The binder covers a largely hydrophobic patch on a tail assembly chaperone from Ferriphaselus, where helices and the loops beside them form a shared surface. A loop near the target's C-terminus, rich in charged residues, borders the patch. All structures and effects on binding described here are predictions from modelled interfaces, not measurements.

Target sequence: MINGKTITLSGREFVAPPVNWATFKQFKVEFAQIQQGTWTPDFDVMGSIILQALQRNYPELTEAELGKLLDIANIGIAFSAVMNASGFEDRAPGEAPAAVSPSTGTN

Starting sequence of the 77-residue minibinder: NPPPHSNFPQGLAVRAIVREFKPKGPEALDEAVRAFARGVPQAGLTEEQFRAIIAELERNGVSPEVIEEVRRAFEAQ

Predicted complex (target, then binder):
């Protein structure tokens, strides 16, 4: 069991771990866009990131099951928990934007 | 493209709500924002994040009544 933030989705408790490298690579463009503030948010992408993180601790959790547990009221909370656990803190508006790549990059 | 003030996770959720429900009409958008408001007491929003969310909702024509519901939910956290 990977440590993370405890969340409750439609009455079920989960420990939300960080995303792994595979998930980060899959959504590399989206994570870069989030850091730059240019991402056009998409519920399907948010749901996929949440699912892949939760599946690290709950390998039998299916997309269909999570789809019944997530709703408009809780999807932001779930996404925040996963992002915070992954080192993407909730940043206040007006924090310095990432004008250049903030992590190790290759040309 | 809007400024990056809504690039935190709850702000992204609000922007996704607007993208999905605004084309369906103002009542659909208001109802979706009411649903979002039910989660706000558990969201752990900072005051700056709350203000960014309110600005996004106002910019997109959410009714003042529903915006007040979000404000009350924030005050309850």

The binder's first helix lies across the patch, running from Pro9 against target Phe79, Ser80 and Met83 to Phe21 against target Ile72. Each mutant is compared with the parent sequence, meaning the best design so far. Mutations always refer to the binder.

The first mutant is E20D/G39S/E48K. Binder Glu20, in the first helix, rests on target Phe43; Gly39, in the second, grazes target Ala73 and Ile77; and Glu48, in the third, meets target Pro93. Predicted binding is reduced. Asp20 still reaches Phe43, Ser39 sits against Ala73 and Ile77 and hydrogen-bonds to the Ala73 backbone, and Lys48 shifts to target Ala92. The loss cannot be assigned to any one mutation.

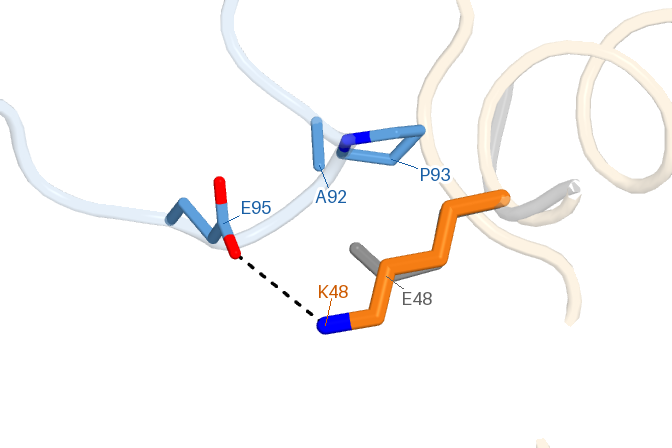
E48K beside target Ala92, Pro93 and Glu95, with the old side chain in gray, the new one in orange and the target's residues in blue. Throughout, dashed lines are the polar contacts of just the one model drawn; some don't hold up in repeat predictions, and the text doesn't count them.

A13P changes a first-helix alanine that lightly touches target Phe43, Met46 and Gly76. The predicted effect is strongly negative, and the binder cannot be placed with confidence. Proline lacks the amide hydrogen needed for helical hydrogen bonding, so it probably distorts the main binding helix.

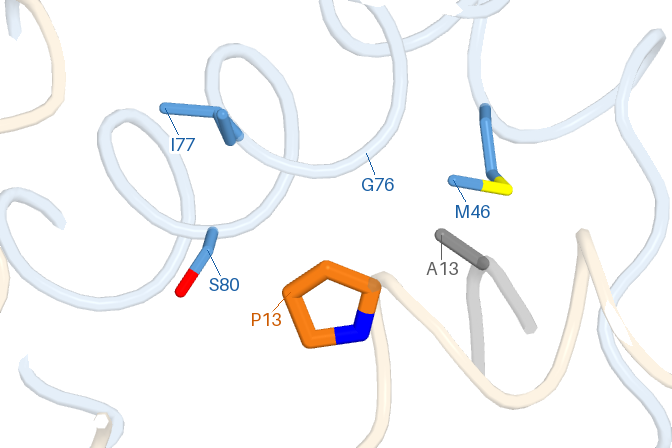
A13P with target Met46, Gly76, Ile77 and Ser80.

F21L replaces the aromatic ring that lies against target Ile72. This mutant has reduced predicted binding. Leu21 makes no consistent contact with the target, suggesting that leucine, though hydrophobic, is too short to bridge the gap.

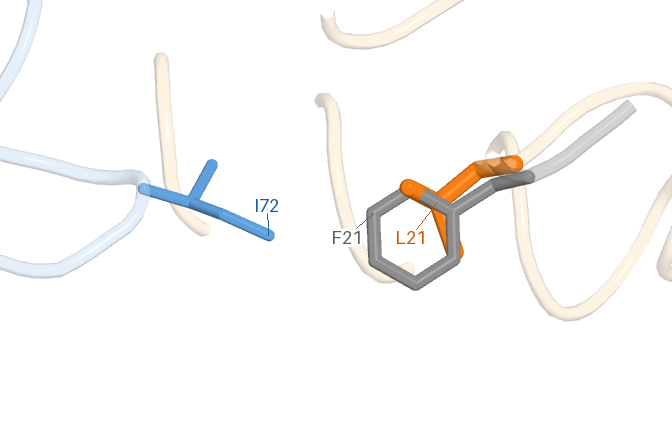
F21L with target Ile72.

Binder Ala16 faces target Pro41 and Phe43 from the first helix, and A16I enlarges it. Predicted binding is greatly reduced, with no reliable placement of the binder. A likely explanation is that the space holds a methyl group but little more.

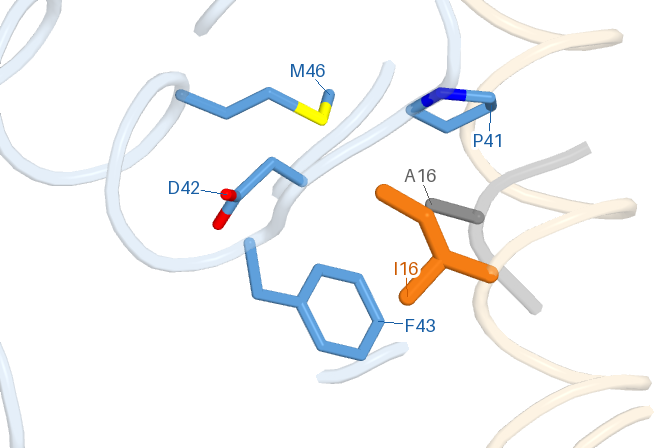
A16I with target Pro41, Asp42, Phe43 and Met46.

A16L puts leucine in place of the same alanine, next to target Pro41 and Phe43. The predicted effect is again strongly negative, and the binding arrangement is uncertain. Leucine suits helices better than the beta-branched isoleucine does, so their shared bulk is the more plausible problem.

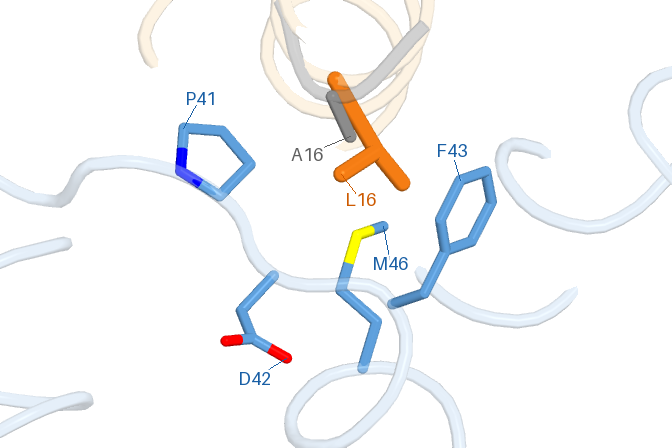
A16L with target Pro41, Asp42, Phe43 and Met46.

Q10M alters a glutamine early in the first helix that contacts target Gly76. Predicted binding is improved. Met10 keeps that contact and also reaches target Ile77. A flexible, nonpolar side chain probably suits the surface around a glycine and an isoleucine better than a polar amide does. Q10M joins the parent sequence.

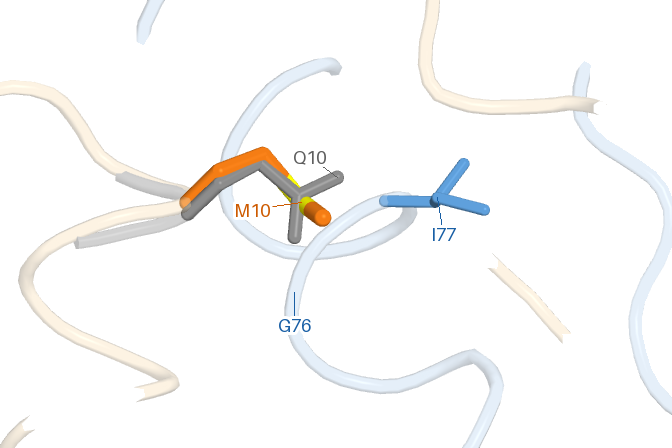
Q10M with target Gly76 and Ile77.

S6A removes the hydroxyl from a serine in the binder's N-terminal loop that has no regular contact with the target. The predicted effect is positive. Ala6 has no regular contact either, so the contacts do not explain the gain. The parent sequence now carries S6A/Q10M.

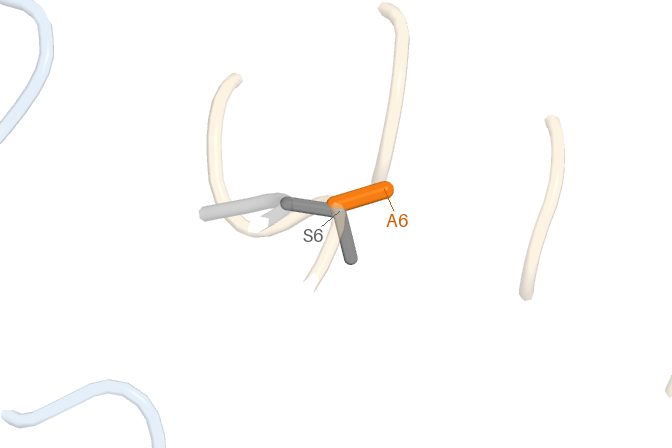
S6A, with no target residue near enough to be drawn.

G39W places a large ring in the second helix, where glycine only brushes target Ala73 and Ile77. Predicted binding is sharply reduced. Trp39 of the binder contacts target Ala73, Asn74 and Ile77, while binder Met10 gains target Ser80 and binder Leu12 gains target Phe79. Added contacts need not mean a better fit, and the ring may be crowding a close approach between the proteins.

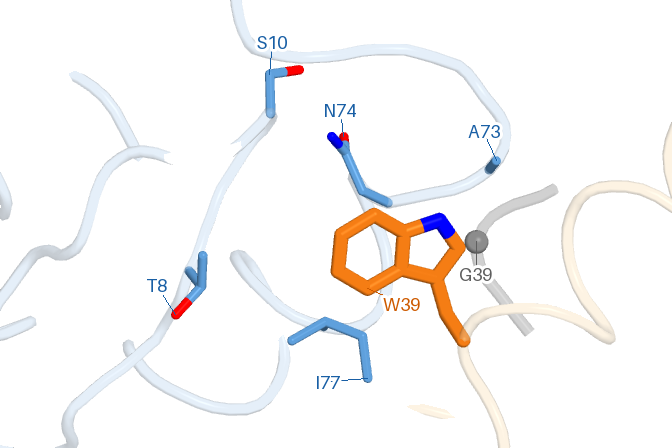
G39W with target Thr8, Ser10, Ala73, Asn74 and Ile77.

F8H changes the N-terminal loop phenylalanine that lies against target Asp90. The predicted effect is large and negative. His8 has no lasting target contact, and the binder shifts. Its Pro9 leaves target Phe79 and Met83, and its Met10 leaves target Gly76, although new contacts form with target Gly37, Thr40 and Phe79. The larger, less polar phenyl ring may hold the loop and the start of the helix in position.

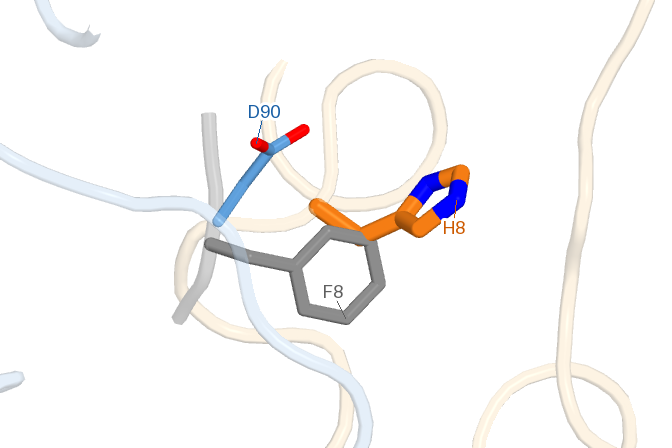
F8H with target Asp90.

E20P replaces the first-helix glutamate resting on target Phe43. Predicted binding is much reduced. Pro20 still touches Phe43, but binder Pro9 loses target Phe79, and contacts appear elsewhere with target Gly76 and Asp90. As at position 13, proline probably disturbs the helix.

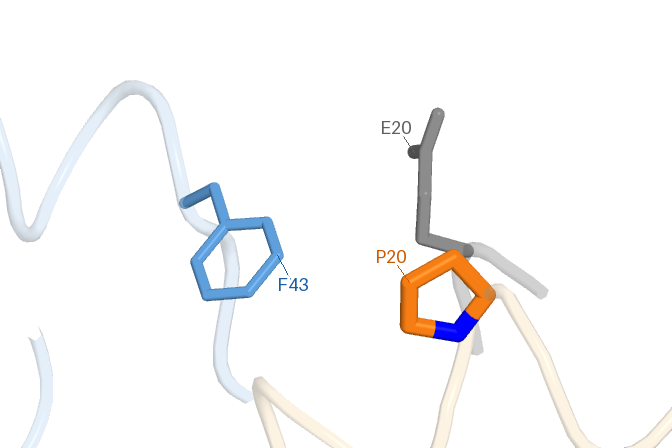
E20P with target Phe43.

A16I comes up again on the current parent sequence, in which Ala16 contacts target Pro41, Phe43 and Met46. The predicted effect is strongly negative. Ile16 keeps those partners and adds target Asp42, but the neighbouring binder Ile17 loses Phe43. This fits the idea that extra bulk at position 16 props the helix away from the surface.

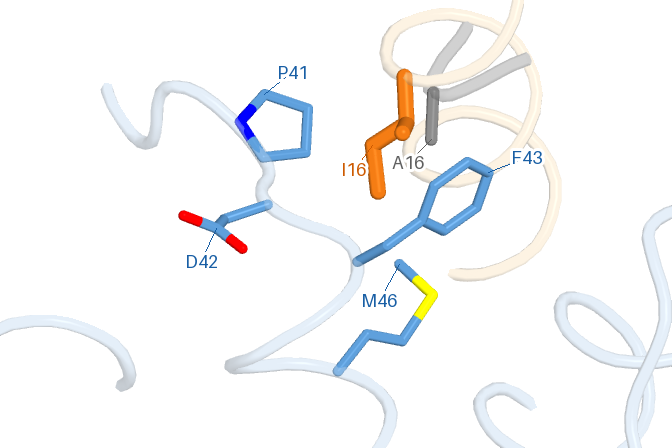
A16I with target Pro41, Asp42, Phe43 and Met46.

F8M/R15A/Q42N changes three binder residues: Phe8 against target Asp90, first-helix Arg15 against target Pro41, and second-helix Gln42, which just reaches target Ile77. Predicted binding is reduced by a wide margin. Met8 makes no dependable contact, whereas Ala15 and Asn42 keep their predecessors' partners. Position 8 is a suspect, but this mutant cannot separate the three.

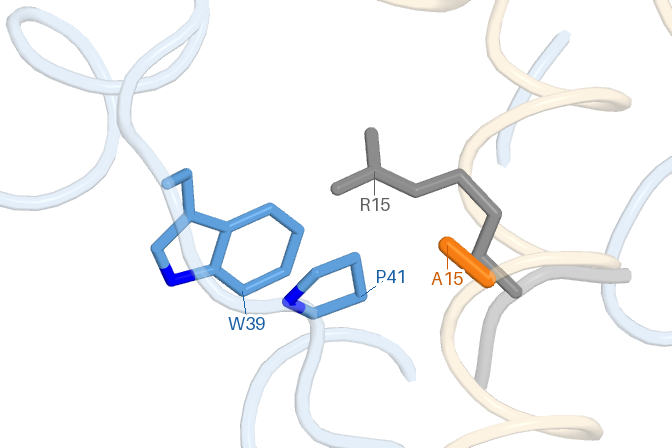
R15A with target Trp39 and Pro41.

F8M alone exchanges the ring beside target Asp90 for a flexible chain. The predicted effect is heavily negative. Met8 only skims Asp90. This mutation is enough to cause a large loss, which leaves the effects of R15A and Q42N unknown. Together with F8H, it suggests that position 8 needs a ring that is also hydrophobic, since neither property suffices alone.

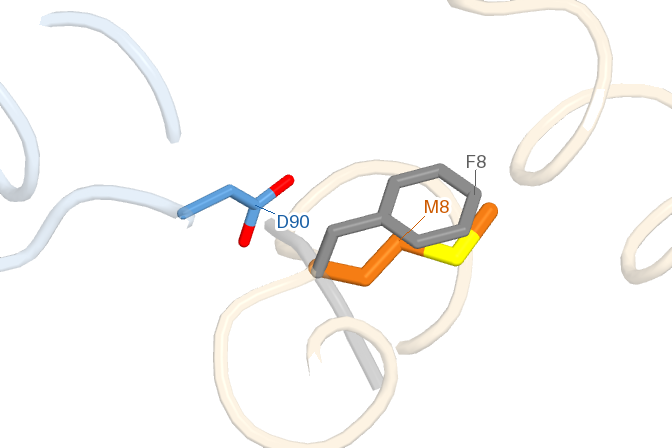
F8M with target Asp90.

P3L/A35E/R38K alters loop residue Pro3, which has no steady partner on the target, and two second-helix residues, Ala35 against target Ile72 and Arg38 in slight contact with target Ala73. Predicted binding is essentially unchanged. Each new residue behaves much like the old one, and binder Leu12 gains target Phe79. These positions may be tolerant, though opposing effects could cancel. The parent sequence stays as it is.

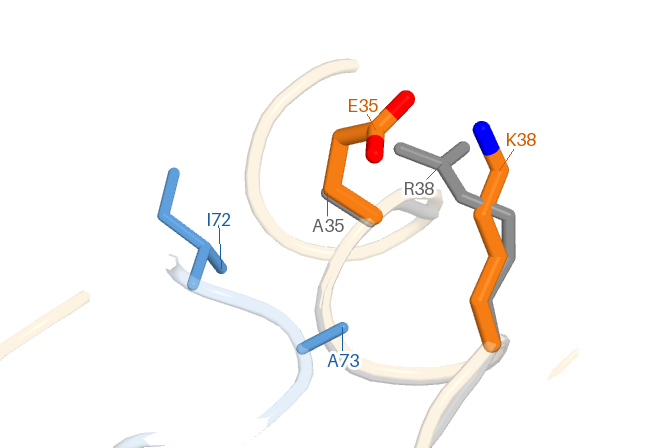
A35E and R38K with target Ile72 and Ala73.

P3L/G11L/F36W changes Pro3 and first-helix Gly11, neither in regular contact with the target, along with second-helix Phe36, which grazes target Ile72 and Ala73. For this mutant, predicted binding is improved. Neither leucine engages the target, and Trp36 keeps the same light contacts. Elsewhere, binder Ala6 meets target Pro93, binder Asn7 hydrogen-bonds to the backbones of target Ile34 and Arg91, and binder Ala35 loses Ile72. The benefit may be indirect, with leucine steadying the helix better than glycine or tryptophan adjusting how the binder sits. All three mutations enter the parent sequence.

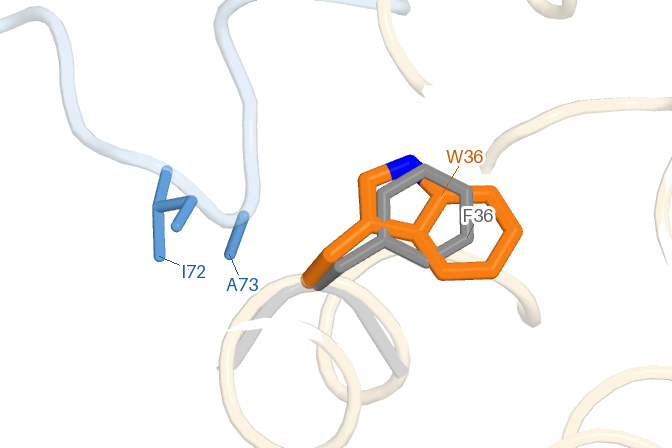
F36W with target Ile72 and Ala73.

R15Y swaps the arginine lying along target Pro41 for an aromatic residue. The predicted effect is strongly negative. Tyr15 still contacts Pro41, but binder Ala6 loses target Pro93, Leu12 loses target Phe79, and the Met10 backbone loses a hydrogen bond to target Ser80. The rigid ring may fit less readily than arginine's flexible chain, unsettling contacts farther along the binder.

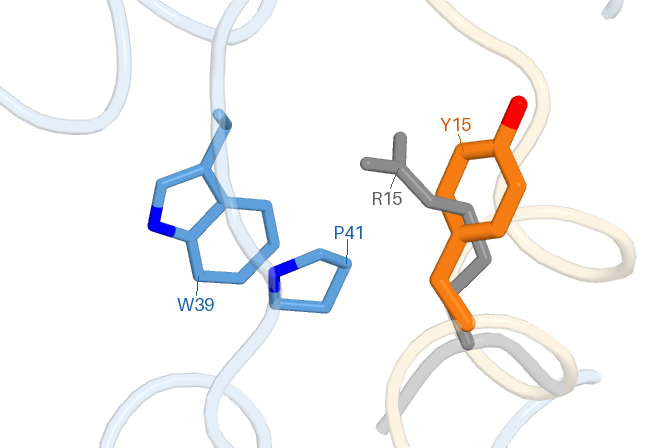
R15Y with target Trp39 and Pro41.

W36F restores phenylalanine where tryptophan lightly touches target Ile72 and Ala73. Predicted binding is reduced. Phe36 makes the same slight contacts, and binder Ala35 regains Ile72. The reversal shows that Trp36 contributes to the prediction, although its target contacts do not show how; it may help the binder's own packing. The parent sequence keeps it.

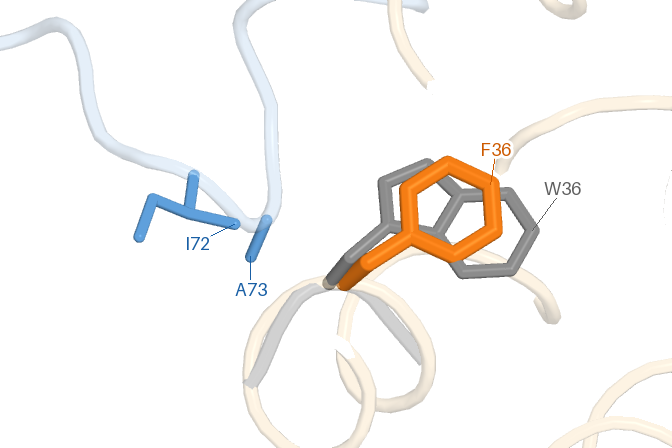
W36F with target Ile72 and Ala73.

The best design overall carries P3L/S6A/Q10M/G11L/F36W. Its predicted binding is greatly improved over the starting design, and its interface is modelled with confidence.

Final sequence: NPLPHANFPMLLAVRAIVREFKPKGPEALDEAVRAWARGVPQAGLTEEQFRAIIAELERNGVSPEVIEEVRRAFEAQ

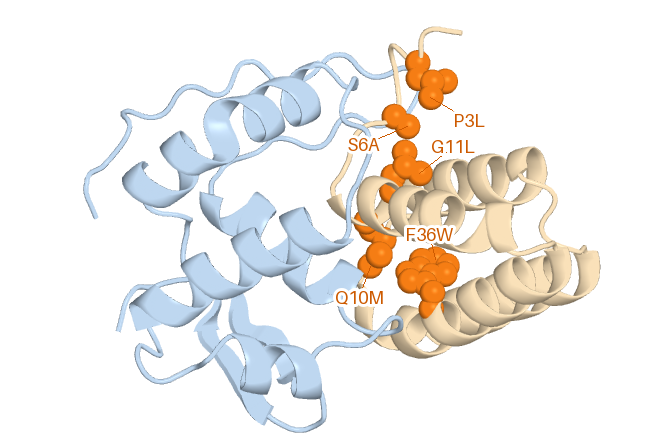
The final complex, with the target in pale blue, the binder in pale orange and the side chains that differ from the start as orange spheres.

The predictions favor a binder that lays an unbroken, mostly nonpolar helix face across this target. Binder Pro9 covers target Phe79, Ser80 and Met83, Leu12 meets target Ile34, Trp39 and Phe79, and Ile17 spans target Phe43 and Ile72. Along that face, the preferred residues are methionine at position 10 against target Gly76 and Ile77, small alanines at 13 and 16 near target Met46, arginine rather than tyrosine at 15 beside target Pro41, and phenylalanine at 21 to reach target Ile72.

In the binder's N-terminal loop, the predictions favor alanine at 6 and phenylalanine at 8, next to target Asp90, with Asn7 between them hydrogen-bonding to the target's backbone. In the second helix, they favor tryptophan at 36 and keeping glycine at 39. They argue against proline at 13 or 20, bulky side chains at 16 or 39, histidine or methionine at 8, and shortening the side chain at 21.